# Mutating a minibinder against a YlbF family regulator

The target is a YlbF family regulator from the Terrabacteria group.

Target sequence: MTEIMMQAYEVLDEIKKDPVYQSMKAYNQLIIDKYSQEIQLFKEANETYNQVMKDGGKYHPDFKEVVKRFSQAKTDLYQKEEVVKYFELEKIFQDDLNEFLKTLSQSVSKYIKTPNKLGIVTQGGSCHVRE

Starting binder: VRDWEKRPIERFGDSPLRKLIEQFQKAAQEIDRWVRREGSSSSSDSDDSDDEDEEKRKERAARAFIRDIVRDIQFLIFSELYDDFPDWRDRRRR

Predicted structure:
């Protein structure tokens, strides 16, 4: 119980040493440092888009322009070389983390005969499952 | 050793992950043994409603305990791993 949680923090510390995770952190910081202007434009376009969708959606007079600016700002940021690399690393890390969490969930499910409505078994490790 | 020694275990560290899995398996085995063995064989012969209600209560408690720990570990891992990542990519939005 307490020992399990203490051991979980040790596992977390070990995951944080993973080279893919560390590369993700490095690219995240590089993107923030290098593309702060593009990030800000995307955040502003996103906020404006959200407000338009609240205030009438398709019927808002600025809808078409706001959607266009949001899409352009997103594309401008997401096509940066470092952002593309970050997403590649994130996919690798998420796939491996999901496999780890699946292994952990399966180690418990095998012994307790959990109800099939728990959903822990099939989530691929990205689950915050509460039945 | 086991199936979990493959790629994620080797990259995420061998000993801490194996220890965590072993502790989970021990706890699950003890709870499963406690629920099934003591309630299922001899004592069901002796009587009835009180033993059945207690066995069901123990099973519910055991399942809830395991679910809560699994949920807490998963939440801890995801939240701590991404805590330092400012969300310039807006993954929370739909």
């Amino acid at each position: 119980m307490t020992e399990i949680m203490m051991q979980a923090y040790e596992v977390l510390d070990e995951i944080k040493k993973d080279p893919v995770y560390q590369s993700m952190k490095a690219y995240n910081q590089l993107i923030i440092d290098k593309y702060s202007q593009e990030i800000q434009l995307f955040k502003e376009a996103n906020e404006t888009y959200n407000q338009v969708m609240k205030d009438g959606g398709k019927y808002h007079p600025d809808f078409k322009e706001v959607v266009k600016r949001f899409s352009q700002a997103k594309t401008d940021l997401y096509q940066k070389e470092e952002v593309v690399k970050y997403f590649e690393l994130e996919k690798i890390f998420q796939d491996d983390l999901n496999e780890f969490l699946k292994t952990l969930s399966q180690s418990v499910s095998k012994y307790i005969k959990t109800p099939n409505k728990l959903g822990i078994v099939t989530q691929g490790g990205s689950c915050h499952v509460r039945e | 050793v086991r199936d979990w020694e493959k790629r994620p275990i080797e990259r995420f560290g061998d000993s801490p992950l194996r220890k965590l899995i072993e502790q989970f398996q021990k706890a699950a085995q003890e709870i499963d043994r406690w629920v099934r063995r003591e309630g299922s064989s001899s004592s069901s012969d002796s009587d009835d409603s009180d033993d059945e209600d207690e066995e069901k209560r123990k099973e519910r408690a055991a399942r809830a305990f395991i679910r809560d720990i699994v949920r807490d570990i998963q939440f801890l891992i995801f939240s701590e791993l991404y805590d330092d990542f400012p969300d310039w990519r807006d993954r929370r939005r739909r």

All structures and binding changes here are computed, not measured in a laboratory.

## Alanine in place of Pro16

Which way does alanine in place of the binder's Pro16 shift affinity?

Prediction: Neither way; affinity is likely unchanged. Alanine keeps contact with the target's Val11 and trades a backbone hydrogen bond to Gln7 for packing against Glu14. The starting binder remains the working design.

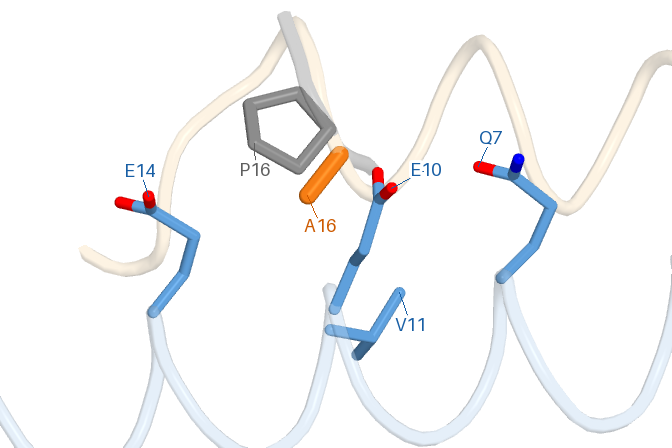
Alanine (orange) in place of Pro16 (gray), with target Gln7, Glu10, Val11 and Glu14 (blue). Throughout, dashed lines are the polar contacts of just the one model drawn; some don't hold up in repeat predictions, and the text doesn't count them.

## Glutamate in place of Gln29

Is binding gained or reduced with glutamate in place of Gln29?

Prediction: Neither. Glutamine rests against the target's Tyr111, which glutamate only grazes, so this contact seems dispensable. Gln29 stays.

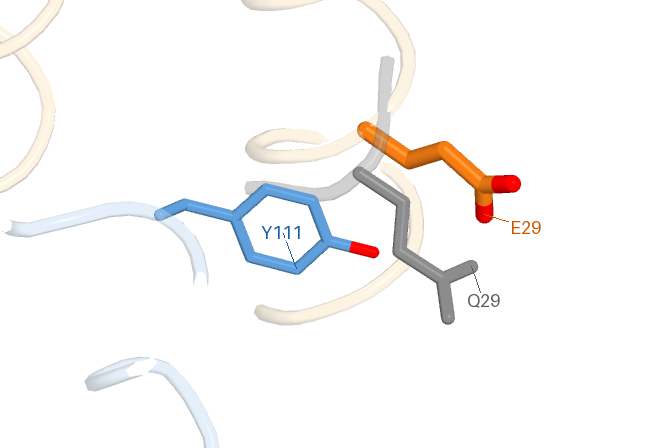
Glutamate in place of Gln29, with target Tyr111.

## Tyrosine in place of Arg11

Would tyrosine in place of Arg11 mature affinity?

Prediction: No, it erodes affinity. Arginine, in the binder's first helix, forms salt bridges with the target's Asp18 and Asp96. The mutant cannot be placed reliably, but losing that charge pairing is a plausible cause. Arg11 stays.

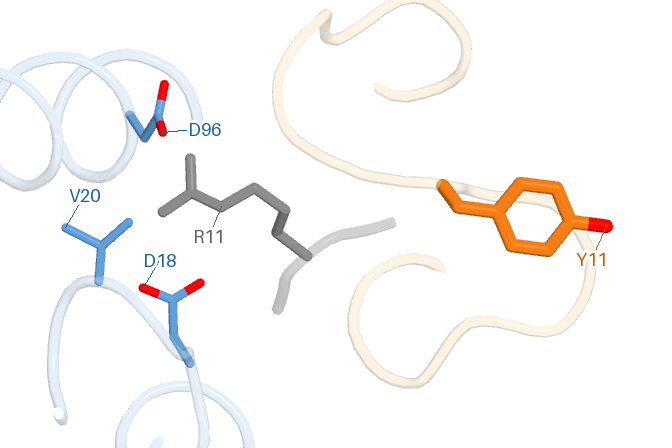
Tyrosine in place of Arg11, overlaid on the earlier pose, with target Asp18, Val20 and Asp96.

## Arginine in place of Phe78

Could arginine in place of Phe78 give a tighter hold?

Prediction: Yes, a tighter hold. Phenylalanine, in the third helix, lies against the target's Leu97 and Leu101. Arginine still meets Leu101 and adds a hydrogen bond to target Asn98, suggesting that this site rewards a polar tip. This mutant becomes the working design.

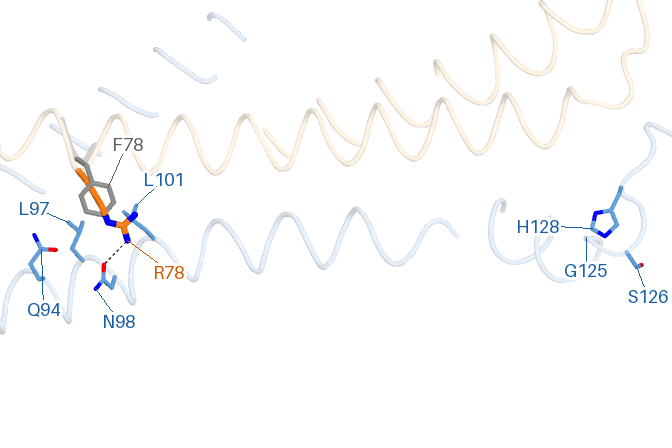
Arginine in place of Phe78, with target residues including Gln94, Leu97, Asn98 and Leu101.

## Phenylalanine in place of Leu76

Is binding increased, decreased or unchanged with phenylalanine in place of Leu76?

Prediction: Unchanged. The ring keeps leucine's contacts with target Met5 and Tyr9 and also reaches Ala8 and Leu12. A hydrogen bond and a salt bridge disappear elsewhere, perhaps offsetting the gain. Leu76 stays.

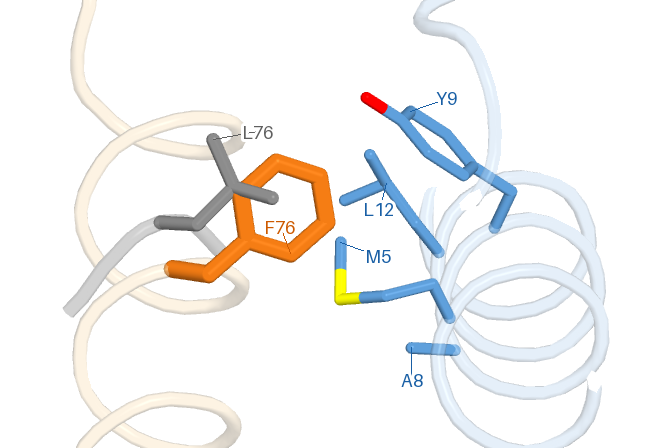
Phenylalanine in place of Leu76, with target Met5, Ala8, Tyr9 and Leu12.

## Alanine in place of Glu55

Does alanine in place of Glu55 raise binding?

Prediction: It doesn't; binding is flat. Neither side chain at this third-helix position touches the target consistently. Glu55 stays.

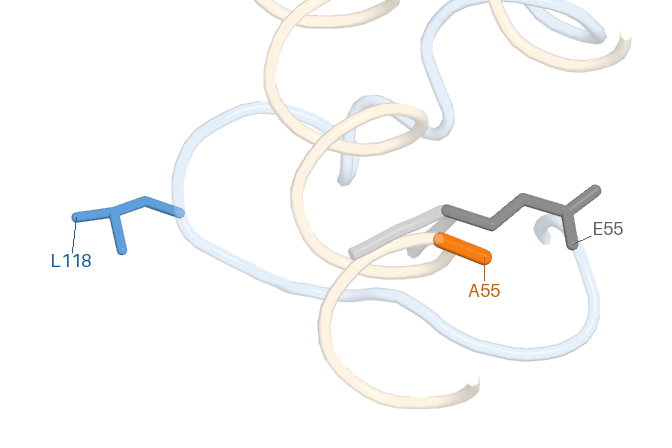
Alanine in place of Glu55, with target Leu118.

## Arginine in place of Ser43

In which direction does arginine in place of Ser43 move affinity?

Prediction: Neither; affinity likely holds level. This loop position has no lasting target contact, even with arginine's longer reach. Ser43 stays.

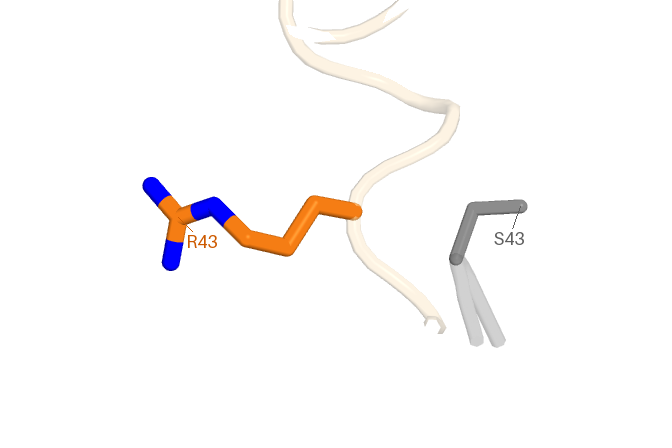
Arginine in place of Ser43, with the old binder overlaid on the new pose and no target residue nearby.

## Alanine in place of Arg11 and Trp88, leucine in place of Arg89

Is binding gained or reduced with alanine in place of both Arg11 and Trp88, plus leucine in place of Arg89?

Prediction: Reduced. Ala11 gives up the salt bridges to target Asp18 and Asp96. In the binder's last loop, Ala88 keeps target Ile32 and Ile39 but loses tryptophan's hydrogen bond to Asn28 and its wider packing, including Val83 and Phe87. Leu89 gives up a salt bridge to target Glu90 while reaching Ile31 and Leu77. The pose also shifts, so the blame cannot be apportioned. None is kept.

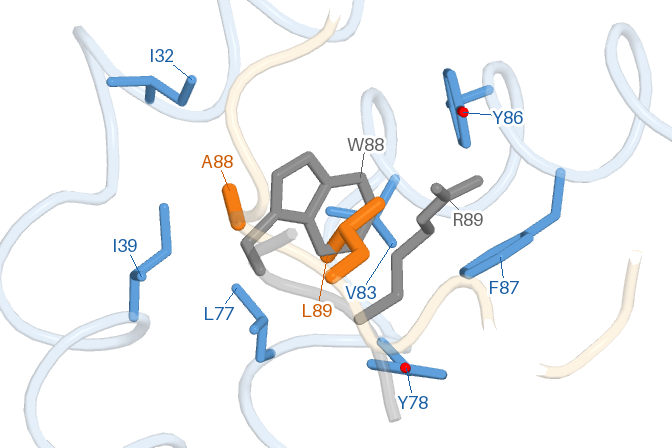
Alanine in place of Trp88 and leucine in place of Arg89, with target residues including Ile32, Ile39, Leu77 and Tyr86.

## Aspartate in place of Arg36

Is aspartate in place of Arg36 an affinity-maturing change?

Prediction: No, affinity stays flat. Neither residue at this second-helix position steadily engages the target, which probably explains why reversing the charge matters little. Arg36 stays.

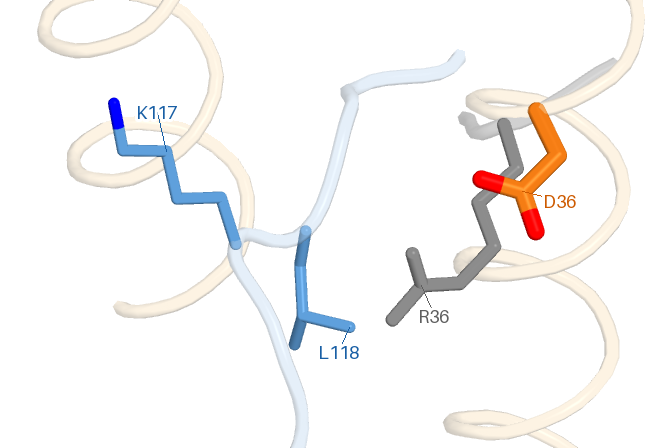
Aspartate in place of Arg36, with target Lys117 and Leu118.

## Isoleucine in place of Leu17, glutamate in place of Leu20, proline in place of Glu59

Could isoleucine in place of Leu17, glutamate in place of Leu20 and proline in place of Glu59 tighten the hold?

Prediction: No, a far looser hold. Leu20, in the second helix, nestles among target residues including Ala8, Val11 and Leu104; glutamate instead lands near the like-charged Glu10. The pose shifts, and position 17 moves from target Phe100 and Thr103 to Val11, Glu14 and Ile15. Position 59 stays off the interface, though proline may disturb its helix. Charge at a greasy site is a likely culprit, but it is not tested alone. None is kept.

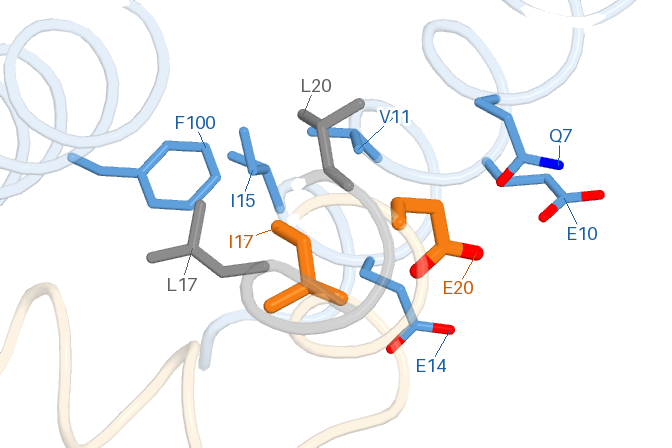
Glutamate in place of Leu20 and isoleucine in place of Leu17, with the old binder overlaid on the new pose near target Glu10, Val11, Glu14 and Phe100.

## Serine in place of Leu17

Does serine in place of Leu17 leave binding increased, decreased or unchanged?

Prediction: Increased. Serine keeps contact with target Phe100 and lets go of Thr103, which hardly explains the gain. Small rearrangements may help: the binder's Ile9, Gln25 and Ala28 now meet target Phe100, Ser107 and Val108, respectively. Ser17 joins the working design.

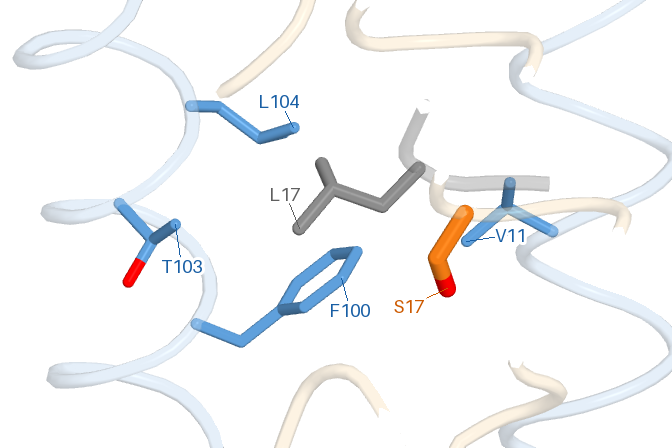
Serine in place of Leu17, with target Val11, Phe100, Thr103 and Leu104.

## Aspartate in place of Gln25

Does aspartate in place of Gln25 raise binding?

Prediction: It doesn't; it lowers it. From the second helix, glutamine touches the target's Ser107 and hydrogen-bonds to its backbone. Aspartate bonds to target Tyr111 instead, apparently a poor exchange; its side chain is shorter and cannot donate a hydrogen bond. Gln25 stays.

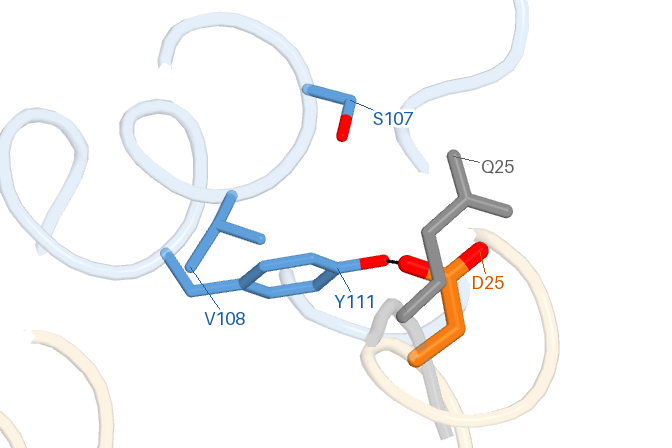
Aspartate in place of Gln25, with target Ser107, Val108 and Tyr111.

## Tryptophan in place of Asp90

Which way does affinity go with tryptophan in place of Asp90?

Prediction: Likely neither way. Both loop residues touch target Phe42. Tryptophan adds packing against Phe70 but loses a salt bridge to Lys74 and a backbone hydrogen bond to Tyr78, perhaps an even trade. Asp90 stays.

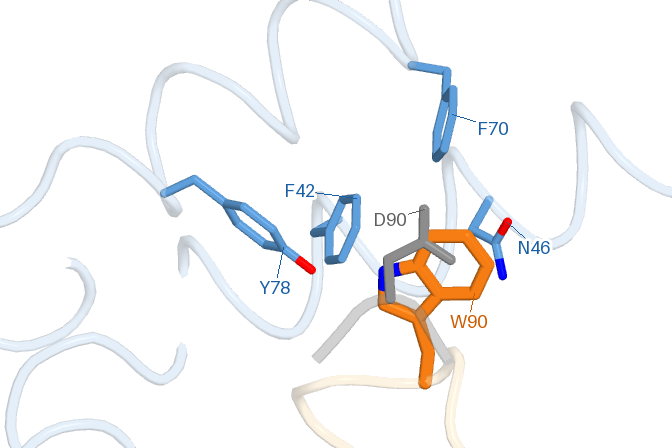
Tryptophan in place of Asp90, with the old binder overlaid on the new pose near target Phe42, Asn46, Phe70 and Tyr78.

## Glutamine in place of Arg78

Is binding gained or reduced with glutamine in place of Arg78?

Prediction: Neither. Glutamine leaves the target's Asn98 and Leu101 and hydrogen-bonds to Gln94. Polar bonding, more than positive charge, therefore seems to be what suits this site. Arg78 stays.

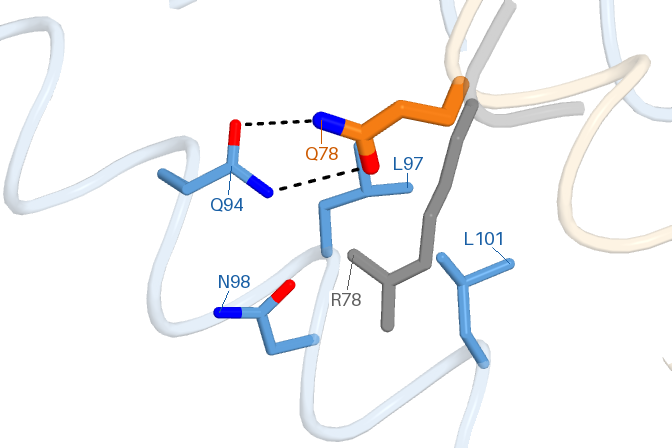
Glutamine in place of Arg78, with target Gln94, Leu97, Asn98 and Leu101.

## Glycine in place of Phe85

Would glycine in place of Phe85 mature affinity?

Prediction: No, affinity stays flat. This loop phenylalanine touches target Tyr21, Met24, Lys25, Asn28 and Tyr86, while glycine holds none of them. The contacts do not explain why the loss is tolerated. Phe85 stays.

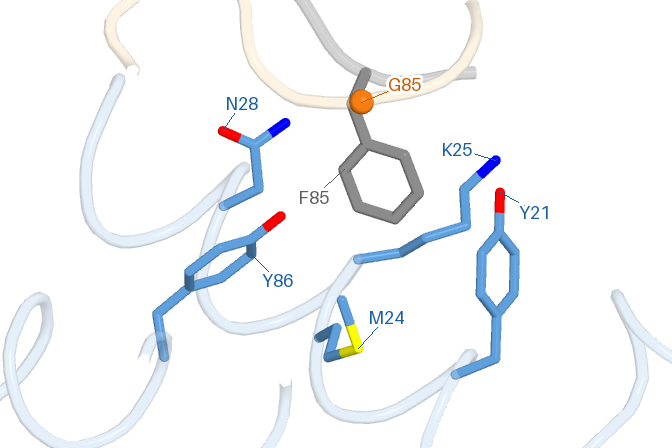
Glycine in place of Phe85, with target Tyr21, Met24, Lys25, Asn28 and Tyr86.

## Tryptophan in place of Ile77, leucine in place of Arg89, arginine in place of Asp90

Could tryptophan in place of Ile77, leucine in place of Arg89 and arginine in place of Asp90 tighten the hold?

Prediction: Yes, a tighter hold. In the third helix, tryptophan keeps isoleucine's contacts with target Leu12 and Leu101, adds Ala8, Val11, Ile15 and Phe100, and hydrogen-bonds to Ala8's backbone. Leu89 trades the salt bridge with target Glu90 for contacts with Asn28 and Tyr86. Arg90 loses aspartate's contacts and scarcely reaches the target. Fuller hydrophobic packing may drive the gain, though no mutation is isolated. All three enter the working design.

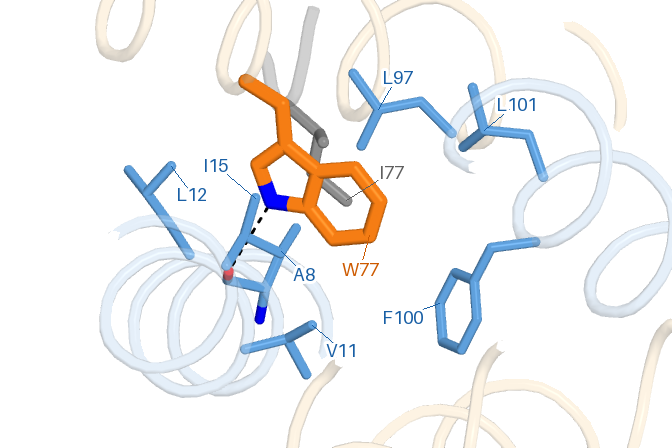
Tryptophan in place of Ile77, with target residues including Ala8, Leu12, Phe100 and Leu101.

## Tyrosine in place of Pro8

Is binding increased, decreased or unchanged with tyrosine in place of Pro8?

Prediction: Decreased. Proline sits against target Phe100, whereas tyrosine hydrogen-bonds to the backbone of Glu14. The pose shifts and the binder's Arg11 and Phe12 lose packing, suggesting that the larger ring displaces the first helix. Pro8 stays.

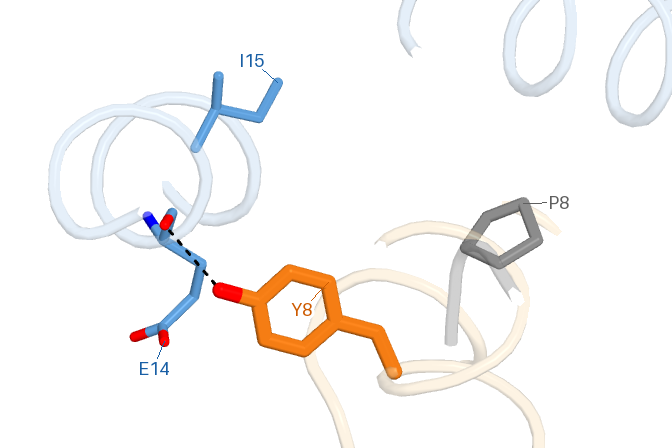
Tyrosine in place of Pro8, with the old binder overlaid on the new pose near target Glu14 and Ile15.

## Arginine in place of Leu81

Does arginine in place of Leu81 raise binding?

Prediction: It doesn't; it lowers it sharply. This third-helix leucine fills a largely hydrophobic site among target Leu12, Ile15, Lys16, Tyr21 and Phe93. The mutant's placement is uncertain, but burying a charge there is probably costly. Leu81 stays.

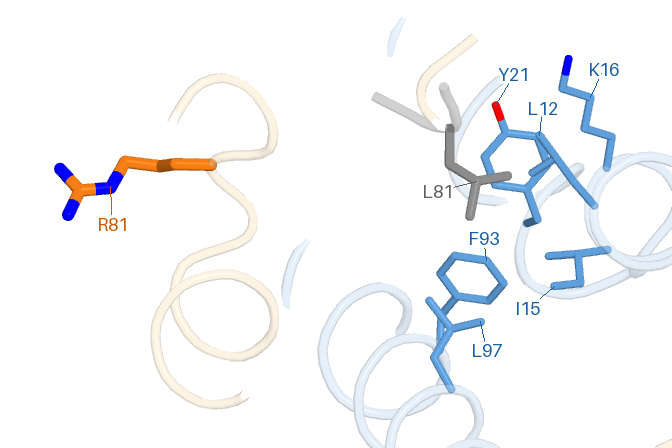
Arginine in place of Leu81, overlaid on the earlier pose, with target residues including Leu12, Ile15, Tyr21 and Phe93.

## What does this target want from a binder?

The best design carries Ser17, Trp77, Arg78, Leu89 and Arg90, and its predicted binding is far better than the starting binder's.

Final binder: VRDWEKRPIERFGDSPSRKLIEQFQKAAQEIDRWVRREGSSSSSDSDDSDDEDEEKRKERAARAFIRDIVRDIQFLWRSELYDDFPDWLRRRRR

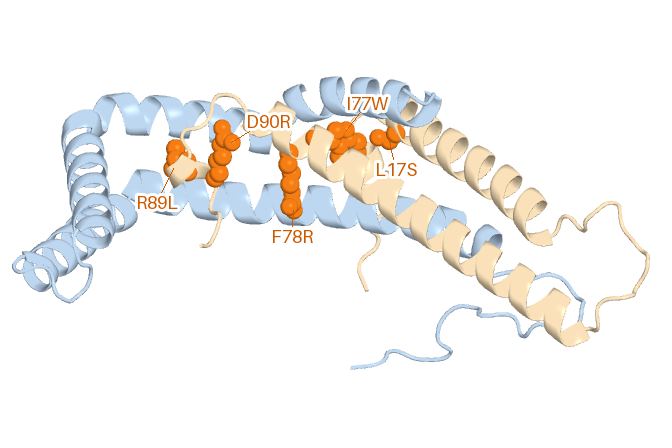
The final complex, with the target pale blue, the binder pale orange and the mutated side chains as orange spheres.

The predictions favor a hydrophobic center, with the binder's Phe12, Leu20, Trp77 and Leu81 covering the target helices that bear Val11, Ile15, Phe93 and Phe100. Around it, they favor arginine at binder position 11 facing the target's aspartates, compact residues at 8 and 17, glutamine at 25 and a hydrogen-bonding side chain at 78. Trp88 appears to anchor the last loop, although positions 20, 77 and 88 are only tested in combinations, and Phe12 is never varied.

They argue against charge at 81 and probably 20, tyrosine at 8 or 11, and aspartate at 25. Single mutations away from the interface bring no predicted gain, and extensive contact, as at the binder's Phe85, does not always make a residue essential.